# Swapping nanobody side chains against an Hpt domain

The target is an Hpt domain-containing protein from Clostridium scindens.

Target sequence: MSVQEFYESIGVNYTDVLRRLGSEKFIEKYLKKMLDDGNYDILRQAVEKGDFPEAFRASHTLKGICLNLGLSTLSESSSMLTEELRDDPDGKKVRELFAKVEDDYKNITEGIRNILL

Starting nanobody, numbered sequentially along the chain: QVQLQESGGGLVQAGGSLRLSCAASGITLSDKALAWYRQTPGKQRERIAIILIGGFIDYVDSVKGRFTISRDDAKNTMYLQMNSLIPEDTAVYYCNLIKLTPRGTKEFWGRGTQVTVSS

Folding the sequences together gives this model.
């Protein structure tokens, strides 16, 4: 699967991402860095424990990575979770929003692995 | 009313250094991507350096090792340190601030500052 095919599969205009990030080589490098990033696992564990301050920090970082890369599905779900976690979070709503983040993360990371293999 | 104002350009001898500044008003630099572009007459504007959200930095090969992009969020200012300048670096330099959302981007541009490198 090409980088362009991956972005098209998530409804994102690859030309816009390429213009911002400068080269396909850089995009591939940053996509690989996302696979190695530990913030998703920190977020998952923090939500599981109810450690919402830590969940906020991890979610906010994950959101930033996704915004940089134009990963619109995961950036939207992580943005919604980040806003719930920001002030006085409701644990039930946090778990609902995290379930969406989890689904998007699995789909996105599967797509990234298909580029790199 | 977002405004970006570059400063620090000018004439410099080959081998010299310049530091460009870009002061922002009406928007904060935090949680934004920041870039420097340059343009020579007859060519398309080229992005030469970028700081992404979270601080990841990249450069085009022609400036790597010579130029350093940085930011000072307290002063709401980004910088480009340009060392070991060569005549090929002569261009108008533009700062670019990029507000990213899940559904799109919004870009803001400075007016540009001329850098001229004499041999």
């Amino acid at each position: 699967m090409s980088v362009q095919e991956f972005y098209e599969s998530i409804g994102v205009n690859y030309t816009d991402v390429l213009r911002r990030l400068g080269s396909e080589k850089f995009i591939e490098k940053y996509l690989k860095k996302m696979l190695d990033d530990g913030n998703y696992d920190i977020l998952r564990q923090a939500v599981e424990k109810g450690d919402f301050p830590e969940a906020f920090r991890a979610s906010h970082t994950l959101k930033g990575i996704c915004l940089n890369l134009g990963l619109s599905t995961l950036s939207e779900s992580s943005s919604m979770l980040t806003e719930e976690l920001r002030d006085d979070p409701d644990g039930k709503k946090v778990r609902e929003l995290f379930a969406k983040v989890e689904d998007d993360y699995k789909n996105i990371t599967e797509g990234i692995r298909n580029i790199l293999l | 009313q977002v405004q970006l104002q570059e400063s620090g350009g000018g004439l410099v001898q080959a081998g010299g250094s310049l530091r460009l500044s870009c002061a922002a008003s009406g928007i904060t630099l935090s949680d934004k991507a920041l870039a420097w572009y340059r343009q020579t007459p007859g060519k398309q504007r080229e992005r030469i350096a970028i700081i992404l959200i979270g601080g990841f930095i990249d450069y085009v090969d022609s400036v790597k090792g010579r130029f350093t992009i940085s930011r000072d969020d307290a002063k709401n200012t980004m910088y480009l340190q340009m060392n070991s300048l060569i005549p090929e670096d002569t261009a108008v330099y533009y700062c670019n601030l990029i507000k990213l959302t899940p559904r799109g981007t919004k870009e803001f541009w400075g007016r540009g500052t001329q850098v001229t490198v004499s041999s």

All structures and binding effects described here are predicted by computation, and none has been measured in a laboratory.

## 1. Ile50Phe + Leu100Ile

This pair ranks about level with the starting design, which remains the baseline. In the binder's CDR2, Phe50 reaches the target's Phe26 and Tyr30, while in CDR3, Ile100 keeps leucine's contacts with target Arg20 and Leu67. Binder Asp58 gains a hydrogen bond to Tyr30, but binder Leu52 and Phe56 leave Phe26, and Ile53 stops packing against target Asn68. Gains and losses may cancel.

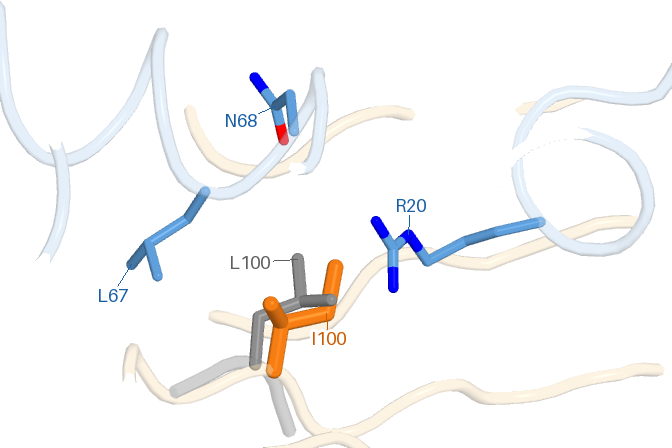
Leu100Ile beside target Arg20, Leu67 and Asn68, with the old side chain gray, the new one orange and the target's residues blue. Each close-up shows one of several predicted models, with close polar atoms joined by dashes; the text counts only contacts that most of the models share.

## 2. Ile98Leu + Arg103Ser

The modelled interface holds steady with these CDR3 swaps, and neither is kept. Leu98 only grazes target Arg20, against which isoleucine rested, while binder Leu100 picks up target Asn68. Neither residue at 103 has a lasting partner.

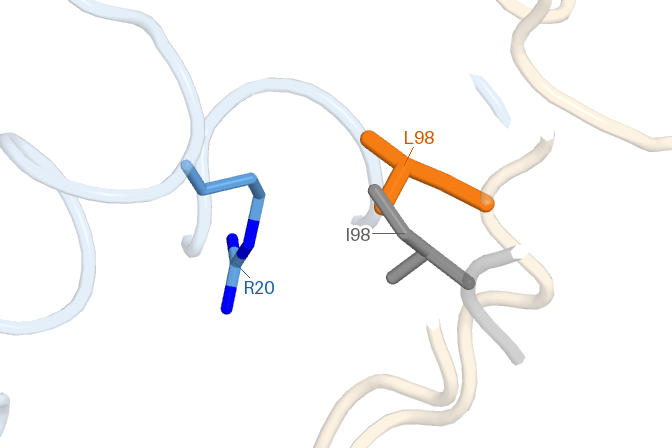
Ile98Leu with target Arg20.

## 3. Leu52Ile

This swap is predicted to impair binding severely and is dropped. Binder Leu52 nestles among the target's Leu21, Phe26, Tyr30 and Asn68; with isoleucine, no reliable binding arrangement emerges. The two are equally large and hydrophobic, so shape is the likely issue: isoleucine branches closer to the backbone.

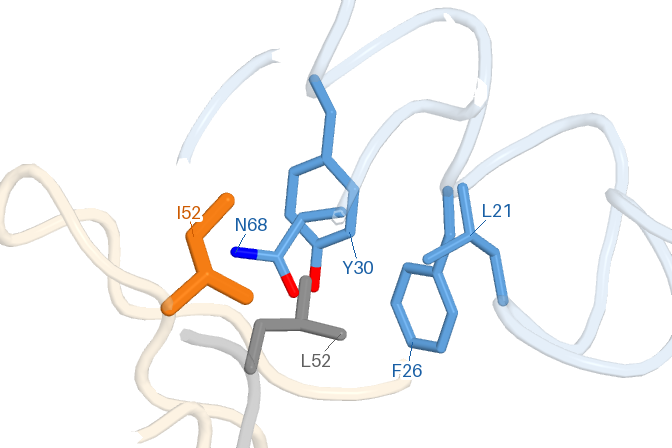
Leu52Ile among target Leu21, Phe26, Tyr30 and Asn68.

## 4. Arg103Ser

On its own, Arg103Ser ties with the baseline and is not adopted. Neither side chain holds on to the target in these models, which may be why losing the positive charge matters little.

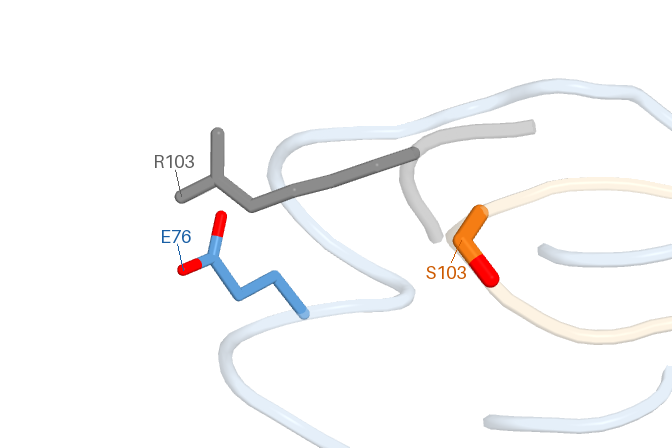
Arg103Ser with target Glu76.

## 5. Phe56Tyr

Adding a hydroxyl to this CDR2 ring leaves predicted binding essentially unchanged, so phenylalanine stays. Phe56 lies against target Phe26, Tyr30 and Lys33, whereas tyrosine retains only Phe26. A new hydrogen bond from binder Asp31 to target His60 may compensate.

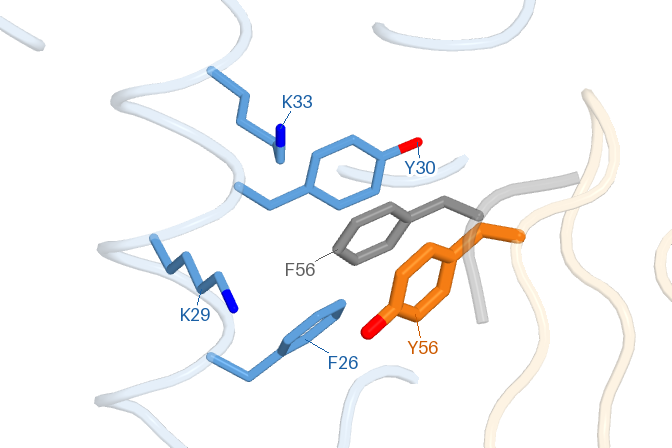
Phe56Tyr near target Phe26, Lys29, Tyr30 and Lys33.

## 6. Leu100Lys + Pro102Tyr

The modelled interface deteriorates sharply, and the pair is discarded. In the baseline, both residues touch target Leu67, with Leu100 also meeting Arg20 and Pro102 meeting Ser75 and Glu76. The variant cannot be placed with confidence. Lysine might be repelled by Arg20, or the loop might need proline's rigidity.

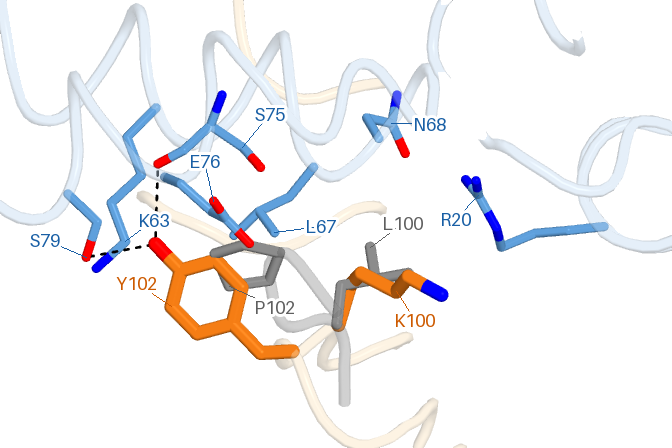
Leu100Lys and Pro102Tyr with target Arg20, Leu67, Ser75 and Glu76.

## 7. Leu52Tyr + Thr101Val

These swaps rank far worse and are rejected, with the position of the binder left uncertain. Tyrosine may be too bulky for Leu52's place beside target Phe26 and Tyr30. Thr101, in CDR3, only brushes target Leu67, making it the weaker suspect, though not an excluded one.

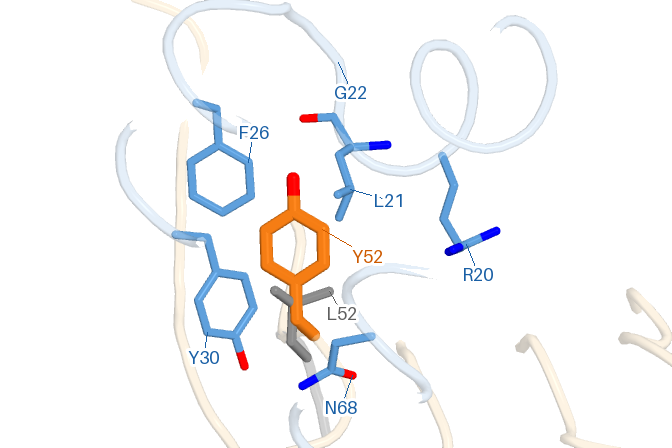
Leu52Tyr laid onto the earlier design's pose, near target Leu21, Phe26, Tyr30 and Asn68.

## 8. Thr101Met

Thr101Met is superior by the score and becomes the baseline. Like threonine, methionine hardly meets target Leu67. The differences lie elsewhere: the backbone of binder Pro102 gains a hydrogen bond to target Ser72, and binder Ile53 stops packing against Asn68. The benefit may be indirect, through how CDR3 settles.

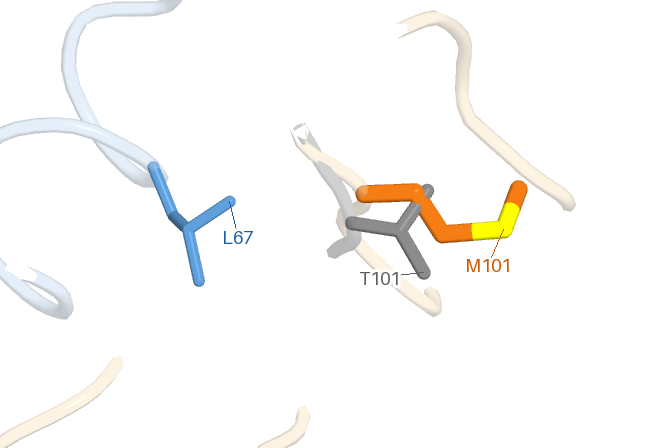
Thr101Met beside target Leu67.

## 9. Leu52Gly + Ile98Val

Together these swaps are predicted to impair binding greatly, and neither survives. No dependable complex is found. Glycine removes the side chain that touches target Leu21, Tyr30 and Asn68, and valine shortens the one against target Arg20. Lost hydrophobic contact is a plausible cause, at either site or both.

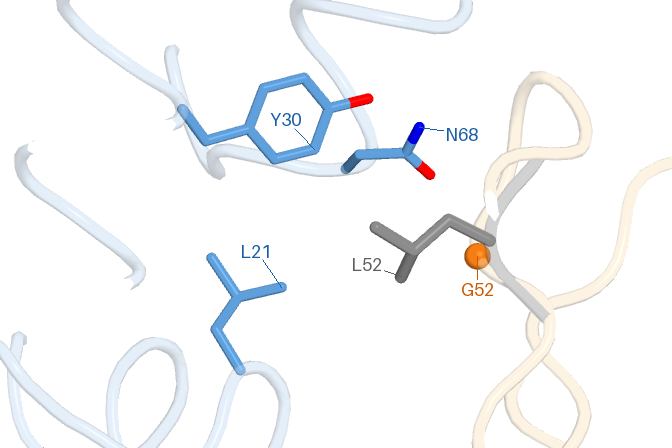
Leu52Gly laid onto the earlier design's pose, with target Leu21, Tyr30 and Asn68.

## 10. Ile53Ser + Glu107Pro

The pair is far inferior by the score and is set aside, its binding geometry unresolved. In the baseline, CDR2's Ile53 leans on target Leu67 and hydrogen-bonds through its backbone to Asn68, while CDR3's Glu107 forms a salt bridge with target Arg19. Serine offers little hydrophobic surface and proline no charge, so either could be responsible.

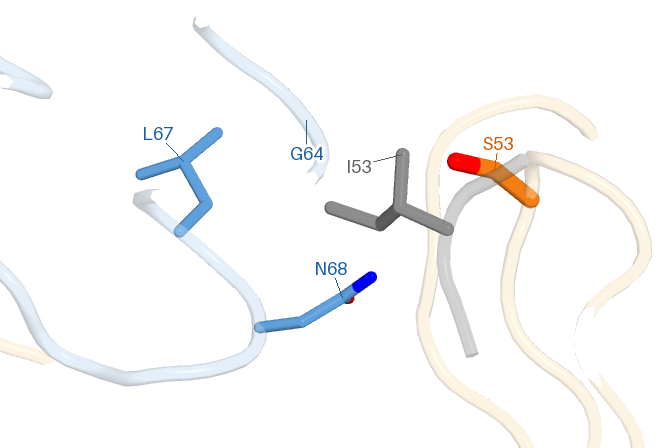
Ile53Ser laid onto the earlier design's pose, by target Gly64, Leu67 and Asn68.

## 11. Met101Arg

Arginine ranks worse here, so methionine stays. The faint contact with target Leu67 disappears, as does the salt bridge between binder Glu107 and target Arg19. A charged residue may unsettle the loop, since it finds no steady partner itself.

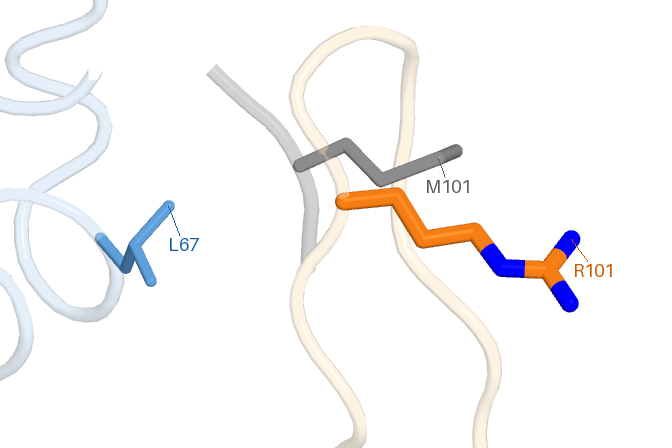
Met101Arg near target Leu67.

## 12. Leu52Ile + Asp58Phe

With these CDR2 swaps the modelled interface deteriorates badly, and the baseline stands. Asp58 ordinarily touches target Phe26, but an aromatic replacement yields no trustworthy complex in this pairing. Leu52Ile alone does comparable damage in round 3, so little can be learned about Phe58.

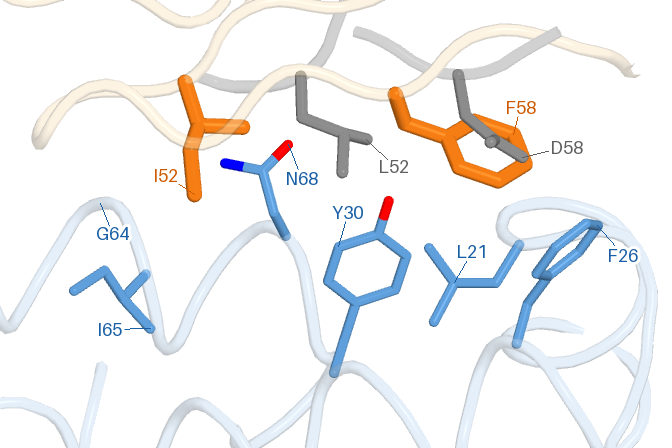
Leu52Ile and Asp58Phe with target Leu21, Phe26, Tyr30 and Asn68.

## 13. Ile53Val + Met101Leu

This combination ranks much worse and is abandoned. The binder shifts: Val53 touches target Gly64, giving up Leu67 and the backbone hydrogen bond to Asn68, and Leu101 has no stable contact. Binder Pro102 loses target Leu67, Ser72 and Ser75. A new salt bridge from binder Asp58 to target Lys29 apparently cannot offset this.

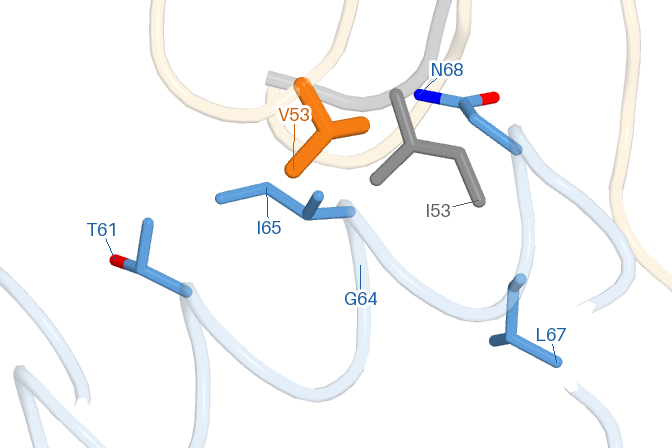
Ile53Val near target Gly64, Leu67 and Asn68.

## 14. Ile53Leu + Asp58Glu

These swaps are predicted to improve binding, and both enter the baseline. Leu53 keeps the Leu67 contact and backbone hydrogen bond while also fitting against target Gly64 and Asn68. Glu58 still touches target Phe26, but now forms a salt bridge with Lys29 and both contacts and hydrogen-bonds to Tyr30. Leucine's shape and glutamate's extra reach could each contribute.

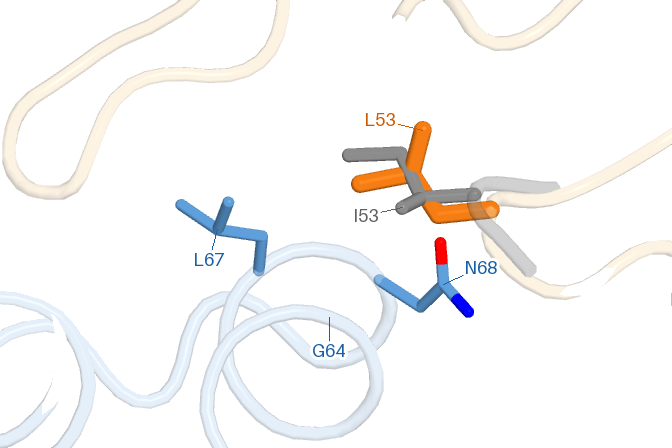
Ile53Leu with target Gly64, Leu67 and Asn68.

## 15. Ala33Gln + Arg103Tyr

The modelled interface improves, and the pair is carried forward. In CDR1, where alanine had no steady contact, Gln33 lies along target Arg20 and hydrogen-bonds to it. Arg103, which in the baseline forms a salt bridge with target Glu76, gives way to a tyrosine that rests on Ser72 and Glu76 and hydrogen-bonds to the latter. Binder Leu52 loses target Leu21. Both newcomers combine packing with polar bonding, but their effects cannot be separated.

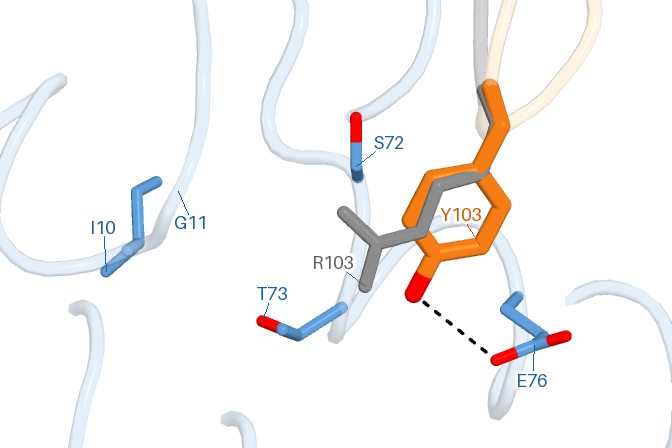
Arg103Tyr beside target Ser72, Thr73 and Glu76.

## 16. Phe56Leu + Leu100Ala

Markedly inferior by the score, this pair is not kept, and it gives no convincing complex. Leucine removes the ring that meets target Tyr30, and alanine is probably too short to span target Arg20 and Leu67 as Leu100 does. Either loss could matter.

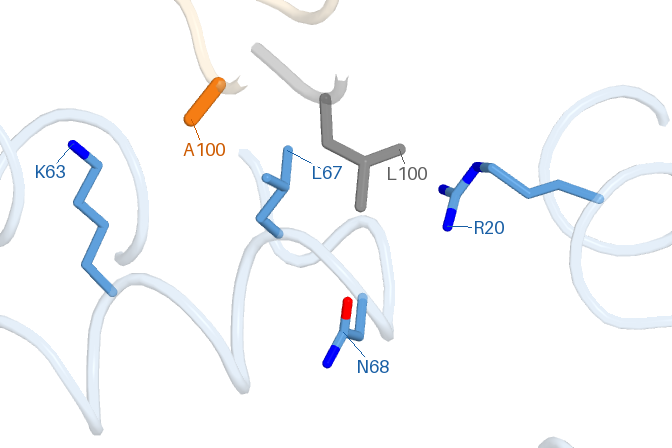
Leu100Ala with target Arg20, Leu67 and Asn68.

## 17. Leu52Phe + Thr105Ser

The variant ranks far worse, leaving the baseline in place. Phe52 keeps target Phe26 and Asn68 but trades Tyr30 for Leu21, and binder Glu58 loses its hydrogen bond to Tyr30. In CDR3, Ser105 loses threonine's slight touch on target Arg20. The larger ring may disturb the fit around Tyr30, though it is not tested alone.

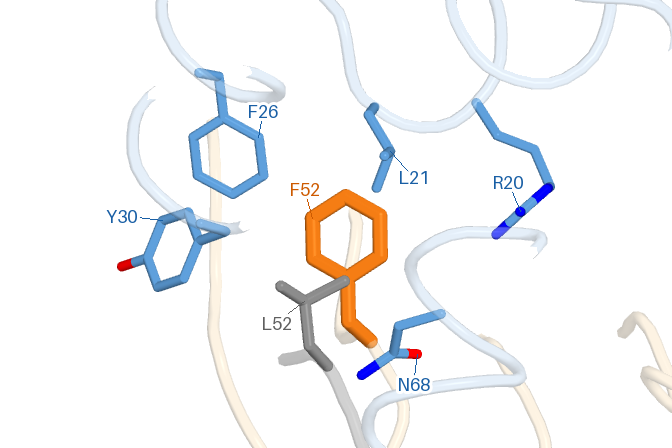
Leu52Phe among target Leu21, Phe26, Tyr30 and Asn68.

## 18. Leu52Trp + Leu100Phe

These swaps are predicted to impair binding heavily and are discarded. Large rings replace one leucine beside target Phe26, Tyr30 and Asn68 and another beside Arg20 and Leu67. Crowding is plausible, but the modelled complex is too uncertain to show where.

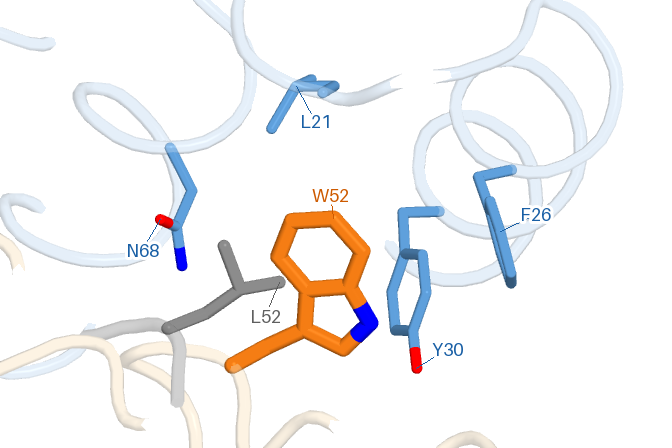
Leu52Trp with target Leu21, Phe26, Tyr30 and Asn68.

## The resulting design

The best design carries Ala33Gln + Ile53Leu + Asp58Glu + Thr101Met + Arg103Tyr. It ranks far better than the start, and its interface is predicted with confidence.

Final sequence: QVQLQESGGGLVQAGGSLRLSCAASGITLSDKQLAWYRQTPGKQRERIAIILLGGFIEYVDSVKGRFTISRDDAKNTMYLQMNSLIPEDTAVYYCNLIKLMPYGTKEFWGRGTQVTVSS

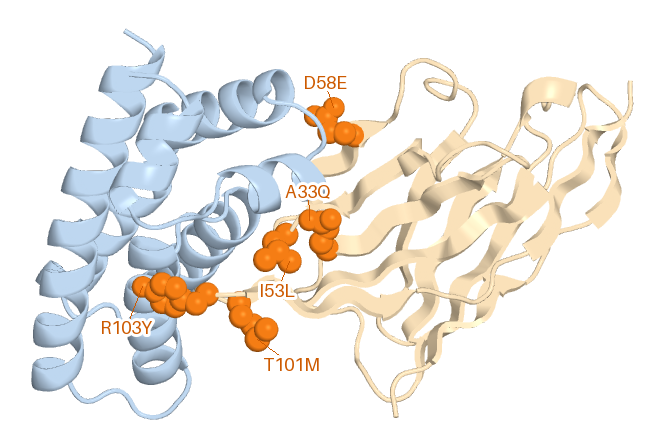
The whole final complex, with the target pale blue, the binder pale orange and the side chains that differ from the start as orange spheres.

## What this target wants from a binder

The predictions favor a closely fitted hydrophobic center. Binder position 52 wants leucine against target Phe26, Tyr30 and Asn68, with an aromatic residue at 56 nearby. Leu53 covers target Gly64, Leu67 and Asn68. In CDR3, Ile98 meets target Arg20, a leucine-sized residue at 100 spans Arg20 and Leu67, and Pro102 lies against Leu67, Ser75 and Glu76. Methionine is preferred at 101, apparently for indirect reasons.

Around that center, the models favor side chains long enough to make polar bonds: Gln33 to target Arg20, Glu58 to Lys29 and Tyr30, and Tyr103 to Glu76. Framework Arg47 hydrogen-bonds to the target's backbone at Arg20 and Leu21.

The predictions argue against arginine at 101 and against replacing Leu52, since every variant that does so ranks far worse. Smaller residues at 53, and tiny, charged or aromatic ones at 100, also look risky, though that evidence comes only from paired swaps.